The target is a protein from Actinomycetota that contains a peptidase M15A C-terminal domain, and the sequence used here may cover only one domain of it. The binder is a 122-residue nanobody. Residues are numbered sequentially along each chain, not by an antibody scheme.

Target sequence: MINIYPGGRDDIAKDKVDVRVLATISYLRETFGQVTVSCLISGHRLYARPGVVSAHIYGHAVDIAGLGNTSITGHQQPGGLTEAAVRDILLLPGEVMPKQVISLLGLGGPSFPLANHYDHIHIGW

Starting nanobody sequence: QVQLVESGGGSAQPGGSLRLSCAVSGSISSIFFLGWFRQAPGKQRELVARIKRRGGITNYADSVKGRFTISRDNGWNTVYLQSNSLKPEDSAVYYCNVLTRDSDTRKFETYWGQGTQVTVSS

Structure prediction before any mutation:
């Protein structure tokens, strides 16, 4: 199952979402059985930070709020669900490899921590 | 739910070897990942090696690649870490770790062993 909010389903139906984003969502769903998407394009503000347009706006990012029947909130400890997911994302082929994998974990490469990512994994290209 | 008991820790000289074991009991069928983590004093607990139950895919920390090997028995009752070419920087408490997935509820749970000390003299 892939749980996506209505605006995000519309973004996909209108062919606005980059294929690498879709491939990564499918990869996580295949691995963990269920994926909860909390952000694609619709509902995201224009700027990620002053002067920088968010990758979400271009259809080049996704926020994952849950895997299986388990929330990312409260599950970002070493050896836990979020670490397993981030490490699997970091095994993606170079053609699909994200530029950013933001959570509370800093596992190297594109994986770095930001405190406001306590409730999701941000994956960006 | 699972229970994990580590063994095989101890002292080694640089260049030596130790074989760590993790006895796994309980709901073996729910195991999703098994792995070894380590924690040195004043440092964060870090992944050493893990193995995915489905497909047997392994991951290693860069600092141990080519020196450490994770393996398991056919029944997944014991997971091993063969630690060769030991260095003083490998000194740490080594923890066995399991991530489980319940097939009915699809919930993930994390379990840890008590840890086993590895000390490599300088």
């Amino acid at each position: 199952m892939i749980n996506i909010y209505p605006g995000g389903r519309d973004d996909i139906a209108k062919d606005k979402v980059d294929v690498r984003v879709l491939a990564t969502i499918s990869y996580l769903r295949e691995t963990f059985g269920q994926v909860t998407v909390s952000c694609l394009i619709s509902g995201h503000r224009l700027y990620a930070r002053p002067g920088v347009v968010s990758a979400h706006i271009y259809g080049h990012a996704v926020d994952i709020a849950g895997l299986g029947n388990t929330s990312i909130t409260g599950h970002q400890q070493p050896g836990g669900l979020t670490e397993a997911a981030v490490r699997d994302i970091l095994l993606l082929p170079g053609e699909v490899m994200p530029k950013q994998v933001i959570s509370l974990l800093g596992l190297g490469g594109p994986s770095f921590p930001l405190a406001n990512h306590y409730d999701h994994i941000h994956i960006g290209w | 739910q699972v229970q994990l008991v580590e063994s095989g820790g101890g002292s080694a000289q640089p260049g030596g070897s130790l074989r760590l074991s993790c006895a796994v009991s309980g709901s073996i069928s729910s195991i999703f990942f098994l792995g070894w983590f380590r924690q040195a004093p004043g440092k964060q607990r870090e992944l050493v090696a893990r193995i995915k139950r489905r497909g047997g895919i392994t991951n290693y920390a860069d600092s141990v690649k080519g020196r450490f090997t994770i393996s398991r028995d056919n029944g997944w009752n014991t997971v091993y870490l063969q630690s060769n070419s030991l260095k003083p920087e490998d000194s740490a408490v080594y923890y066995c770790n399991v991530l489980t997935r319940d097939s009915d509820t699809r919930k993930f749970e994390t379990y840890w062993g008590q840890g086993t000390q590895v000390t490599v003299s300088s």

The site on the target includes a helix end at Thr31 and Phe32, loops around Asn69 and Gly79, and a helix bearing Leu81, Glu83, Ala84, Arg87 and Asp88. In the starting design, the nanobody's CDR3 lies along the two loops and reaches target Phe32 and Leu81. CDR1 touches target Thr31, Phe32 and Ala84, and CDR2 forms salt bridges to target Asp88. Framework residues Phe37, Leu47 and Trp112 rest against the Gly79 loop and the adjoining helix. All structures and binding outcomes described here are computed predictions, not measurements.

Round 1 tests N97R at the base of CDR3, where binder Asn97 lies against target Gly79. Owing to this replacement, the predicted complex weakens sharply. The variant has no reliable binding pose, so no new contacts can be assigned. A glycine lets a partner come close to the backbone, and there is probably too little room here for a long, charged arginine. The starting design remains the best design so far.

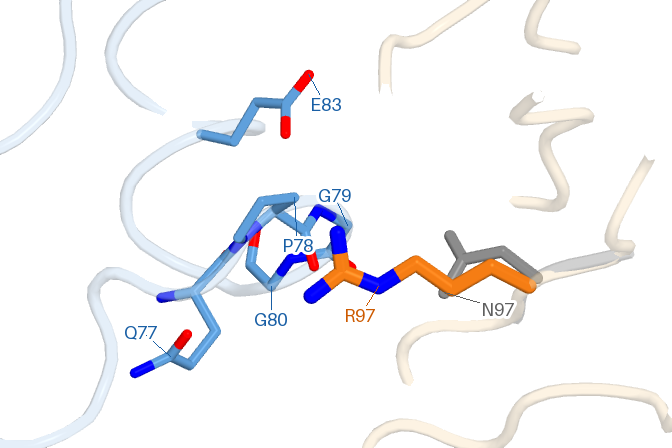
N97R overlaid on the earlier design's pose near target Pro78, Gly79, Gly80 and Glu83, with the old side chain in gray, the new one in orange and target residues in blue. In every panel, a dashed line is a polar contact in that particular model; the text goes by what most predictions agree on, which may be fewer bonds.

Round 2 tests F108I+T110S, both in CDR3. Binder Phe108 contacts target Phe32 and Leu81 and makes a backbone hydrogen bond to Thr70, while binder Thr110 rests on target Gly80. For this binder, the pair is predicted to help binding. Ile108 keeps the hydrogen bond and sits against target Gly68, Thr70 and Leu81, and Ser110 only brushes Gly79 and Gly80. Target Thr31 trades its contact with binder Phe32 for contacts with binder Phe33 and Lys52, while binder Thr105 and Arg106 lose their hydrogen bonds to target Asn69. The smaller side chains may let the nanobody settle differently, but neither can be credited alone. Both are carried forward.

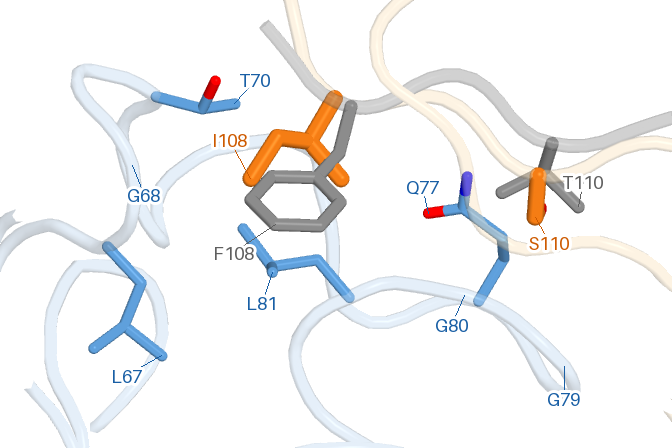
F108I+T110S with target Leu67, Gly68, Thr70, Gly79, Gly80 and Leu81.

Round 3 tests F32V+R50Y. Binder Phe32, in CDR1, contacts the target's own Phe32. Binder Arg50, in CDR2, forms a salt bridge with target Asp88, hydrogen-bonds to the Ala84 backbone and lies along Arg87. Swapping in this pair is expected to leave the nanobody a weaker binder of the target. Val32 only grazes target Thr31. Tyr50 hydrogen-bonds to the target Arg87 backbone and reaches Leu91, but it cannot supply the salt bridge. Binder Asn97 and Arg101 also lose hydrogen bonds to the target backbone. The missing charge pair and the missing aromatic contact are both plausible causes, and neither replacement is kept.

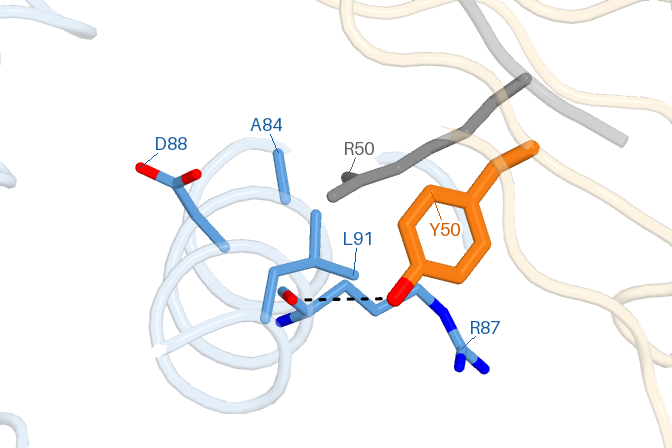
R50Y with target Ala84, Arg87, Asp88 and Leu91.

Round 4 tests G55N+I108Y. Binder Gly55, in CDR2, has no stable contact with the target, and binder Ile108 touches target Gly68, Thr70 and Leu81. The G55N+I108Y variant is predicted to bind the target better. Tyr108 lies against target Phe32, Leu67, Thr70 and Leu81, keeps the backbone bond to Thr70 and adds a hydrogen bond to the Phe32 backbone. The binder's hydrogen bonds to target Asn69 return, and the contacts at target Thr31 revert to their starting arrangement. Tyrosine seems suited to this pocket because it pairs a nonpolar ring with a hydroxyl that can reach the backbone. Asn55 makes no lasting contact, although an indirect contribution cannot be excluded. This variant becomes the best design so far.

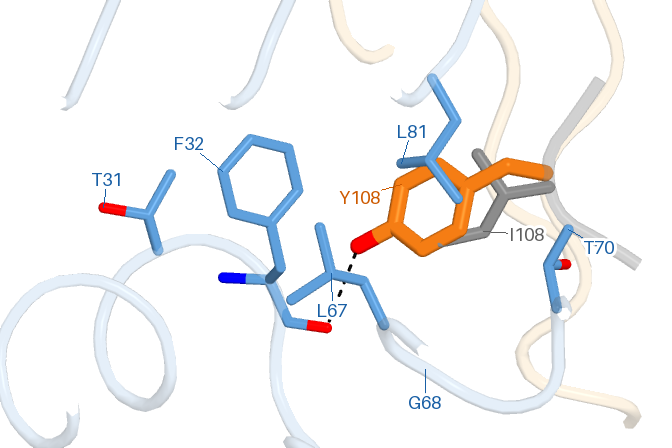
I108Y with target Thr31, Phe32, Leu67, Gly68, Thr70 and Leu81.

Round 5 tests L99I+T105F in CDR3. Binder Leu99 rests on target Gly80 and Leu81, and binder Thr105 hydrogen-bonds through its backbone to target Asn69. With these replacements, predicted binding goes down. Ile99 touches target Gly79 and Gly80 but no longer reaches Leu81. Phe105 keeps the backbone bond and gains nothing from its ring. Binder Ser110 picks up a hydrogen bond to the target Gly79 backbone, while binder Lys107 loses contact with Asn69. Isoleucine branches closer to the backbone than leucine and may cover the nonpolar patch less well, though either replacement could be responsible. Both are dropped.

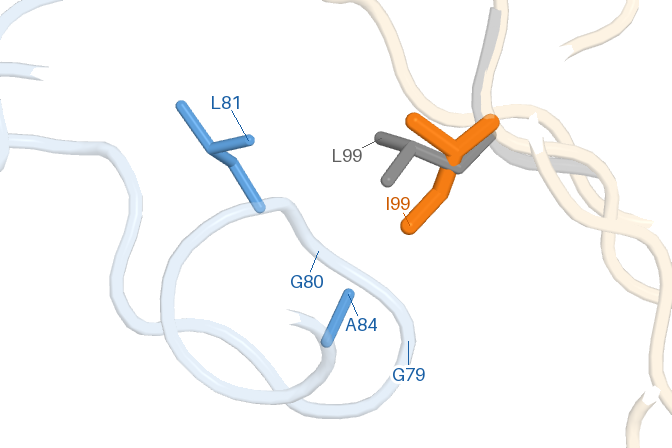
L99I with target Gly79, Gly80, Leu81 and Ala84.

Round 6 tests S103R at a CDR3 position where the serine has no consistent contact with the target. Modeling suggests that, upon S103R, the binder retains about the same affinity for the target. Arg103 likewise finds no steady partner, so this side chain probably faces solvent, where extra length and charge matter little. The best design so far keeps Ser103.

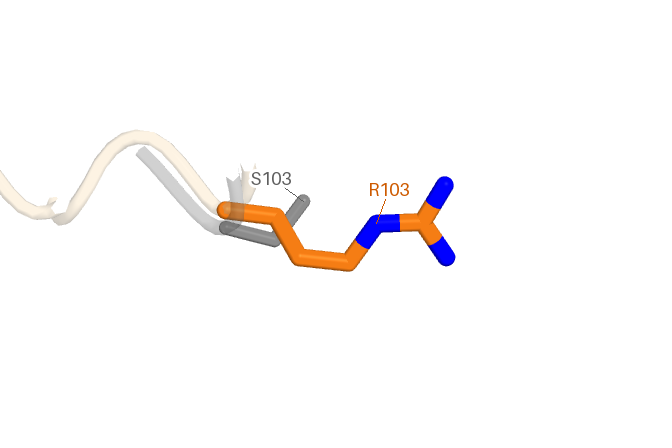
S103R, with no target residue close enough to be drawn.

Round 7 tests R54Y+T105N. Binder Arg54, in CDR2, lightly touches target Glu30 and Thr31, and binder Thr105 makes its backbone bond to target Asn69. Owing to this pair, the modeled complex weakens. Tyr54 only skims target Thr31, Asn105 preserves the backbone bond, and binder Ser110 again gains a hydrogen bond to the target Gly79 backbone. These small shifts do not clearly explain the result. Losing a positive charge near target Glu30 may matter, or threonine may support the shape of CDR3, which would also fit round 5. Neither replacement is kept.

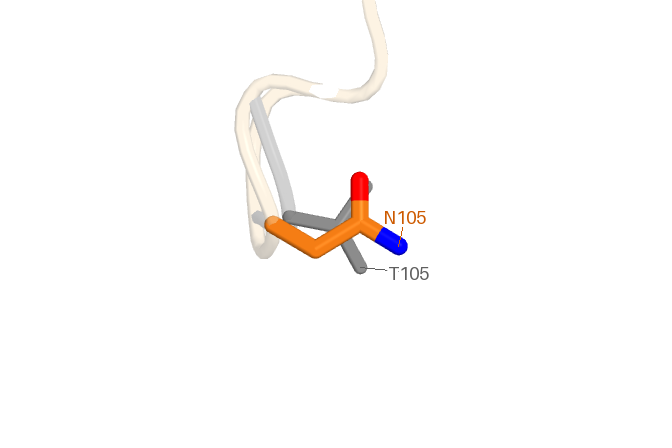
T105N, with no target residue close enough to be drawn.

Round 8 tests K107S+Y108T. Binder Lys107 lies against target Asn69, and binder Tyr108 occupies the pocket among target Phe32, Leu67, Thr70 and Leu81, hydrogen-bonding to Phe32 and Thr70. For this binder, the pair is predicted to hinder binding severely, and no dependable pose emerges. Threonine is smaller and more polar than the phenylalanine, isoleucine and tyrosine accommodated at 108, so it probably leaves the pocket underfilled. Shortening Lys107 may add to the loss. The round 4 design remains the best design so far.

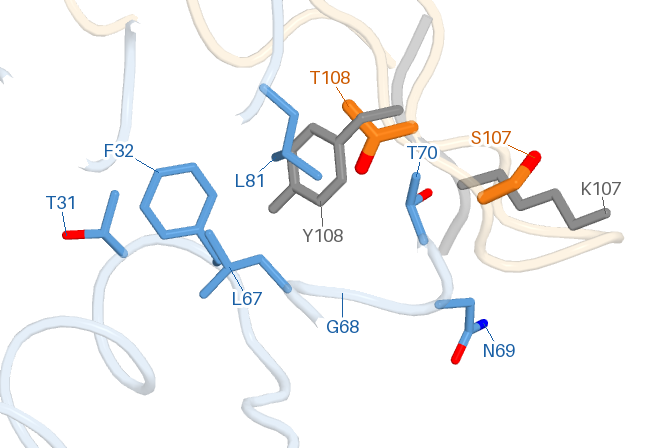
K107S+Y108T with target Phe32, Leu67, Gly68, Asn69, Thr70 and Leu81.

Round 9 tests F33Q in CDR1, where binder Phe33 contacts target Phe32 and Ala84. Swapping in F33Q is expected to leave the nanobody a much stronger binder of the target. Gln33 itself makes only a faint contact with target Ala84, and the gains appear elsewhere: binder Arg50 meets target Arg87, binder Asn59 meets target Leu91, and binder Tyr108 adds target Gly68. The phenyl ring may have been holding the surfaces slightly apart, so that a slimmer, flexible side chain lets its neighbors close in. As the only replacement in this round, F33Q accounts for the improvement, and it is carried forward.

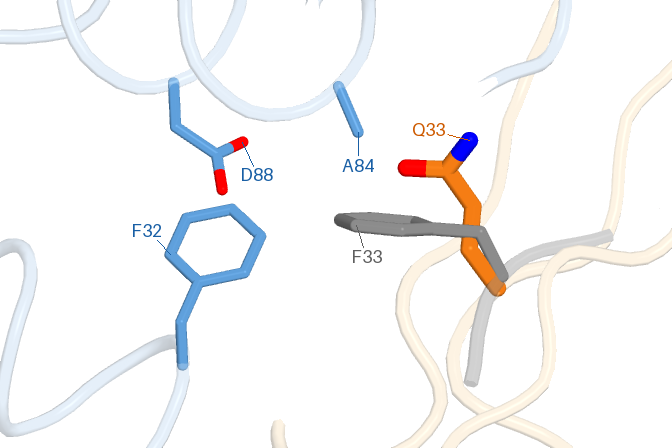
F33Q with target Phe32, Ala84 and Asp88.

Round 10 tests R101F+Y108W in CDR3. Binder Arg101 and Tyr108 both hydrogen-bond to the backbone of target Phe32, and Tyr108 also fills its pocket. The R101F+Y108W variant is predicted to bind the target far worse, and it adopts a different pose. Phe101 now touches target Pro93 and Glu95. Trp108 lies against target Ala23, Ser26, Tyr27, Leu92 and Pro93 and hydrogen-bonds to the Ala23 backbone. Phenylalanine cannot replace the arginine's side-chain hydrogen bonding, and tryptophan may be too bulky for the original pocket. The new contacts evidently do not compensate, and the variant is set aside.

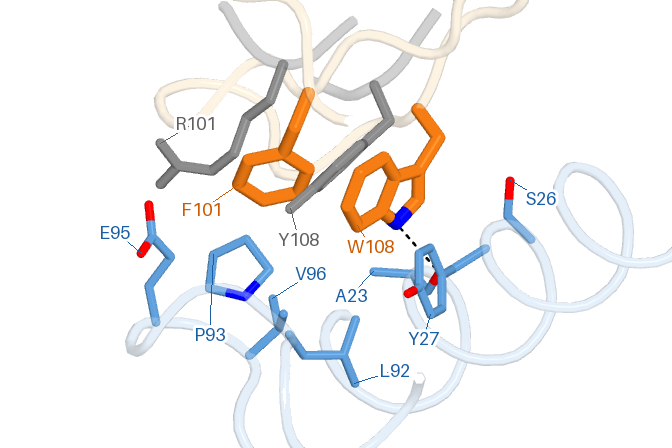
R101F+Y108W, with the old binder overlaid on the new pose near target Ala23, Ser26, Tyr27, Leu92, Pro93 and Glu95.

Round 11 tests F32E+N59F. Binder Phe32 contacts target Thr31 and Phe32, and binder Asn59, in CDR2, touches target Leu91. With this pair, predicted binding goes down. Glu32 keeps only a glancing contact with target Thr31, and Phe59 lies against target Arg87 instead of Leu91. Binder Arg50 loses its contacts with target Ala84 and Arg87, and binder Ser110 loses its hydrogen bond to target Gly79. As in round 3, removing the ring at 32 accompanies a decline, although Phe59 may also be crowding out Arg50. Neither replacement is adopted.

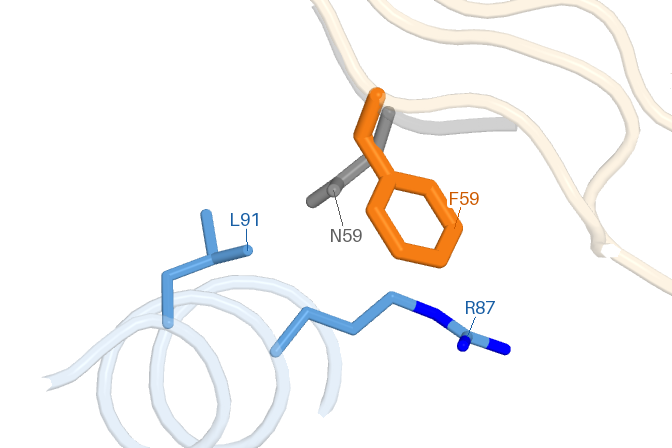
N59F with target Arg87 and Leu91.

Round 12 tests L99I+Y108R. Binder Leu99 covers target Gly80 and Leu81, and binder Tyr108 meets Leu81 from within its pocket. Modeling suggests that, upon these replacements, the binder loses much of its affinity for the target, and its position becomes uncertain. Both changes disturb the packing around target Leu81, and arginine would bring a charge into largely nonpolar surroundings. This round alone cannot separate the two effects, and the best design so far is unchanged.

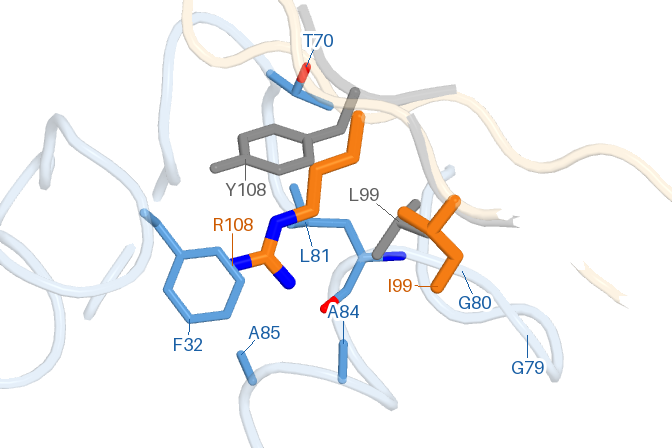
L99I+Y108R overlaid on the earlier design's pose near target Phe32, Thr70, Gly80, Leu81 and Ala84.

Round 13 tests Y108R alone, replacing the tyrosine that contacts target Phe32, Leu67, Gly68, Thr70 and Leu81. Owing to Y108R, the predicted complex weakens drastically, again with no trustworthy pose. This replacement is therefore enough to produce a loss like that of round 12. The likely reason is the cost of burying a positive charge with no acidic partner among the pocket residues. Tyr108 stays.

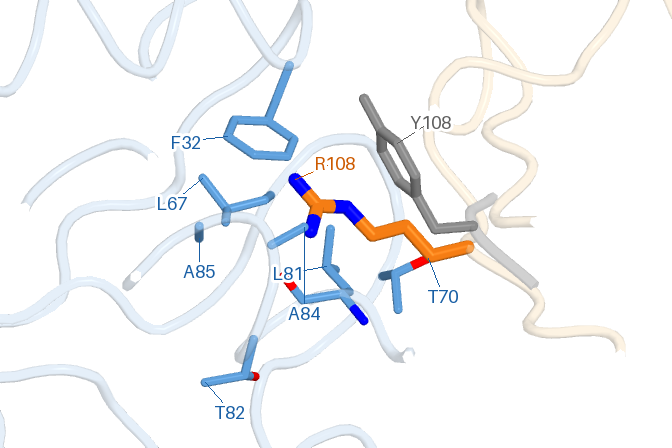
Y108R overlaid on the earlier design's pose near target Phe32, Leu67, Thr70, Leu81 and Ala84.

Round 14 tests R101L+S110N. Binder Arg101 hydrogen-bonds to the backbone of target Phe32, and binder Ser110 to that of target Gly79. For this binder, the pair is predicted to hinder binding greatly, leaving no well-defined complex. A leucine side chain cannot donate a hydrogen bond, and asparagine may fit the tight glycine loop less well than serine or threonine. Either could explain the result, and neither is kept.

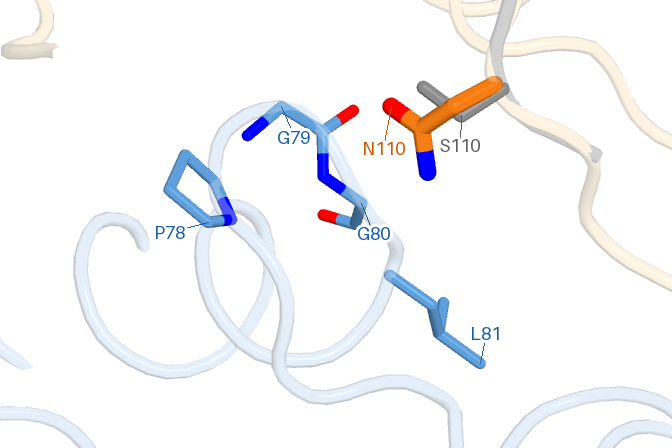
S110N overlaid on the earlier design's pose near target Pro78, Gly79, Gly80 and Leu81.

Round 15 tests R101S+S110A, at the same binder residues that bond to the backbone at target Phe32 and Gly79. Swapping in this pair is expected to leave the nanobody a far weaker binder of the target, and its placement cannot be resolved. Serine is probably too short to reach where Arg101 does, and alanine lacks the hydroxyl of Ser110. Since both new side chains are small, lost hydrogen bonding is a likelier cause than crowding, though the share of each position is unknown. The variant is not kept.

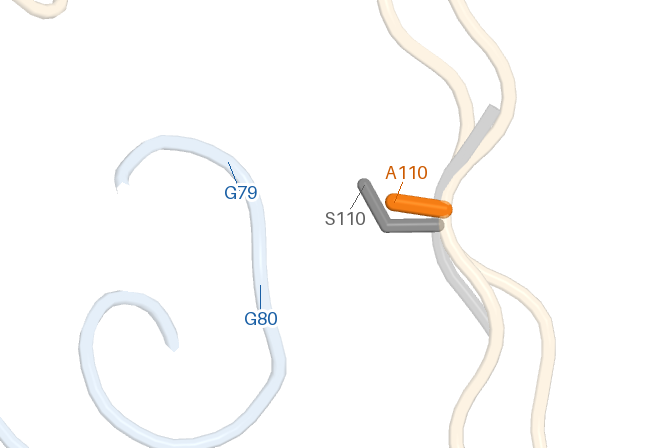
S110A overlaid on the earlier design's pose near target Gly79 and Gly80.

The best design overall is the one from round 9, which differs from the start by F33Q+G55N+F108Y+T110S. It is predicted to bind far better than the starting nanobody, and its interface is modeled with confidence.

Final nanobody sequence: QVQLVESGGGSAQPGGSLRLSCAVSGSISSIFQLGWFRQAPGKQRELVARIKRRNGITNYADSVKGRFTISRDNGWNTVYLQSNSLKPEDSAVYYCNVLTRDSDTRKYESYWGQGTQVTVSS

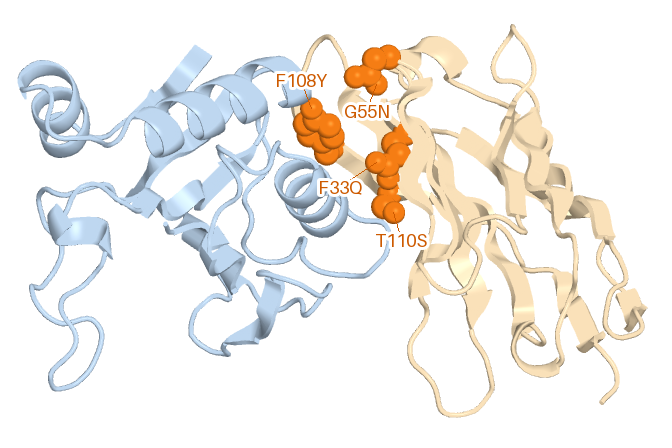
The final complex, with the target in pale blue, the binder in pale orange and the side chains that differ from the start as orange spheres.

Against this target, the predictions favor an uncharged, largely nonpolar side chain at binder position 108, in the pocket formed by target Phe32, Leu67, Gly68, Thr70 and Leu81. Tyrosine, which also hydrogen-bonds to the backbone, appears in the best design. Arginine is strongly disfavored there, and variants carrying threonine or tryptophan also fare badly. Around the pocket, the favored binder residues are an aromatic Phe32 against target Thr31 and Phe32, Leu99 against target Leu81, and Arg101 reaching the target Phe32 backbone. Each of these was replaced only alongside another change, so its individual role is inferred.

At the target's Gly79 loop, the predictions favor compact polar side chains, Asn97 and Ser110, flanked by framework Phe37 and Trp112, and they argue against arginine at 97. Along the helix, the best design keeps the positive charges of binder Arg50 and Lys52 opposite target Asp88, with Leu47 against target Arg87 and Asn59 against target Leu91. Binder residues 105 to 107 hold target Asn69, largely through backbone hydrogen bonds, while position 103 tolerates either serine or arginine. At position 33, glutamine is clearly preferred to phenylalanine despite touching the target less, so bulk is best avoided where it may keep the rest of the interface from closing.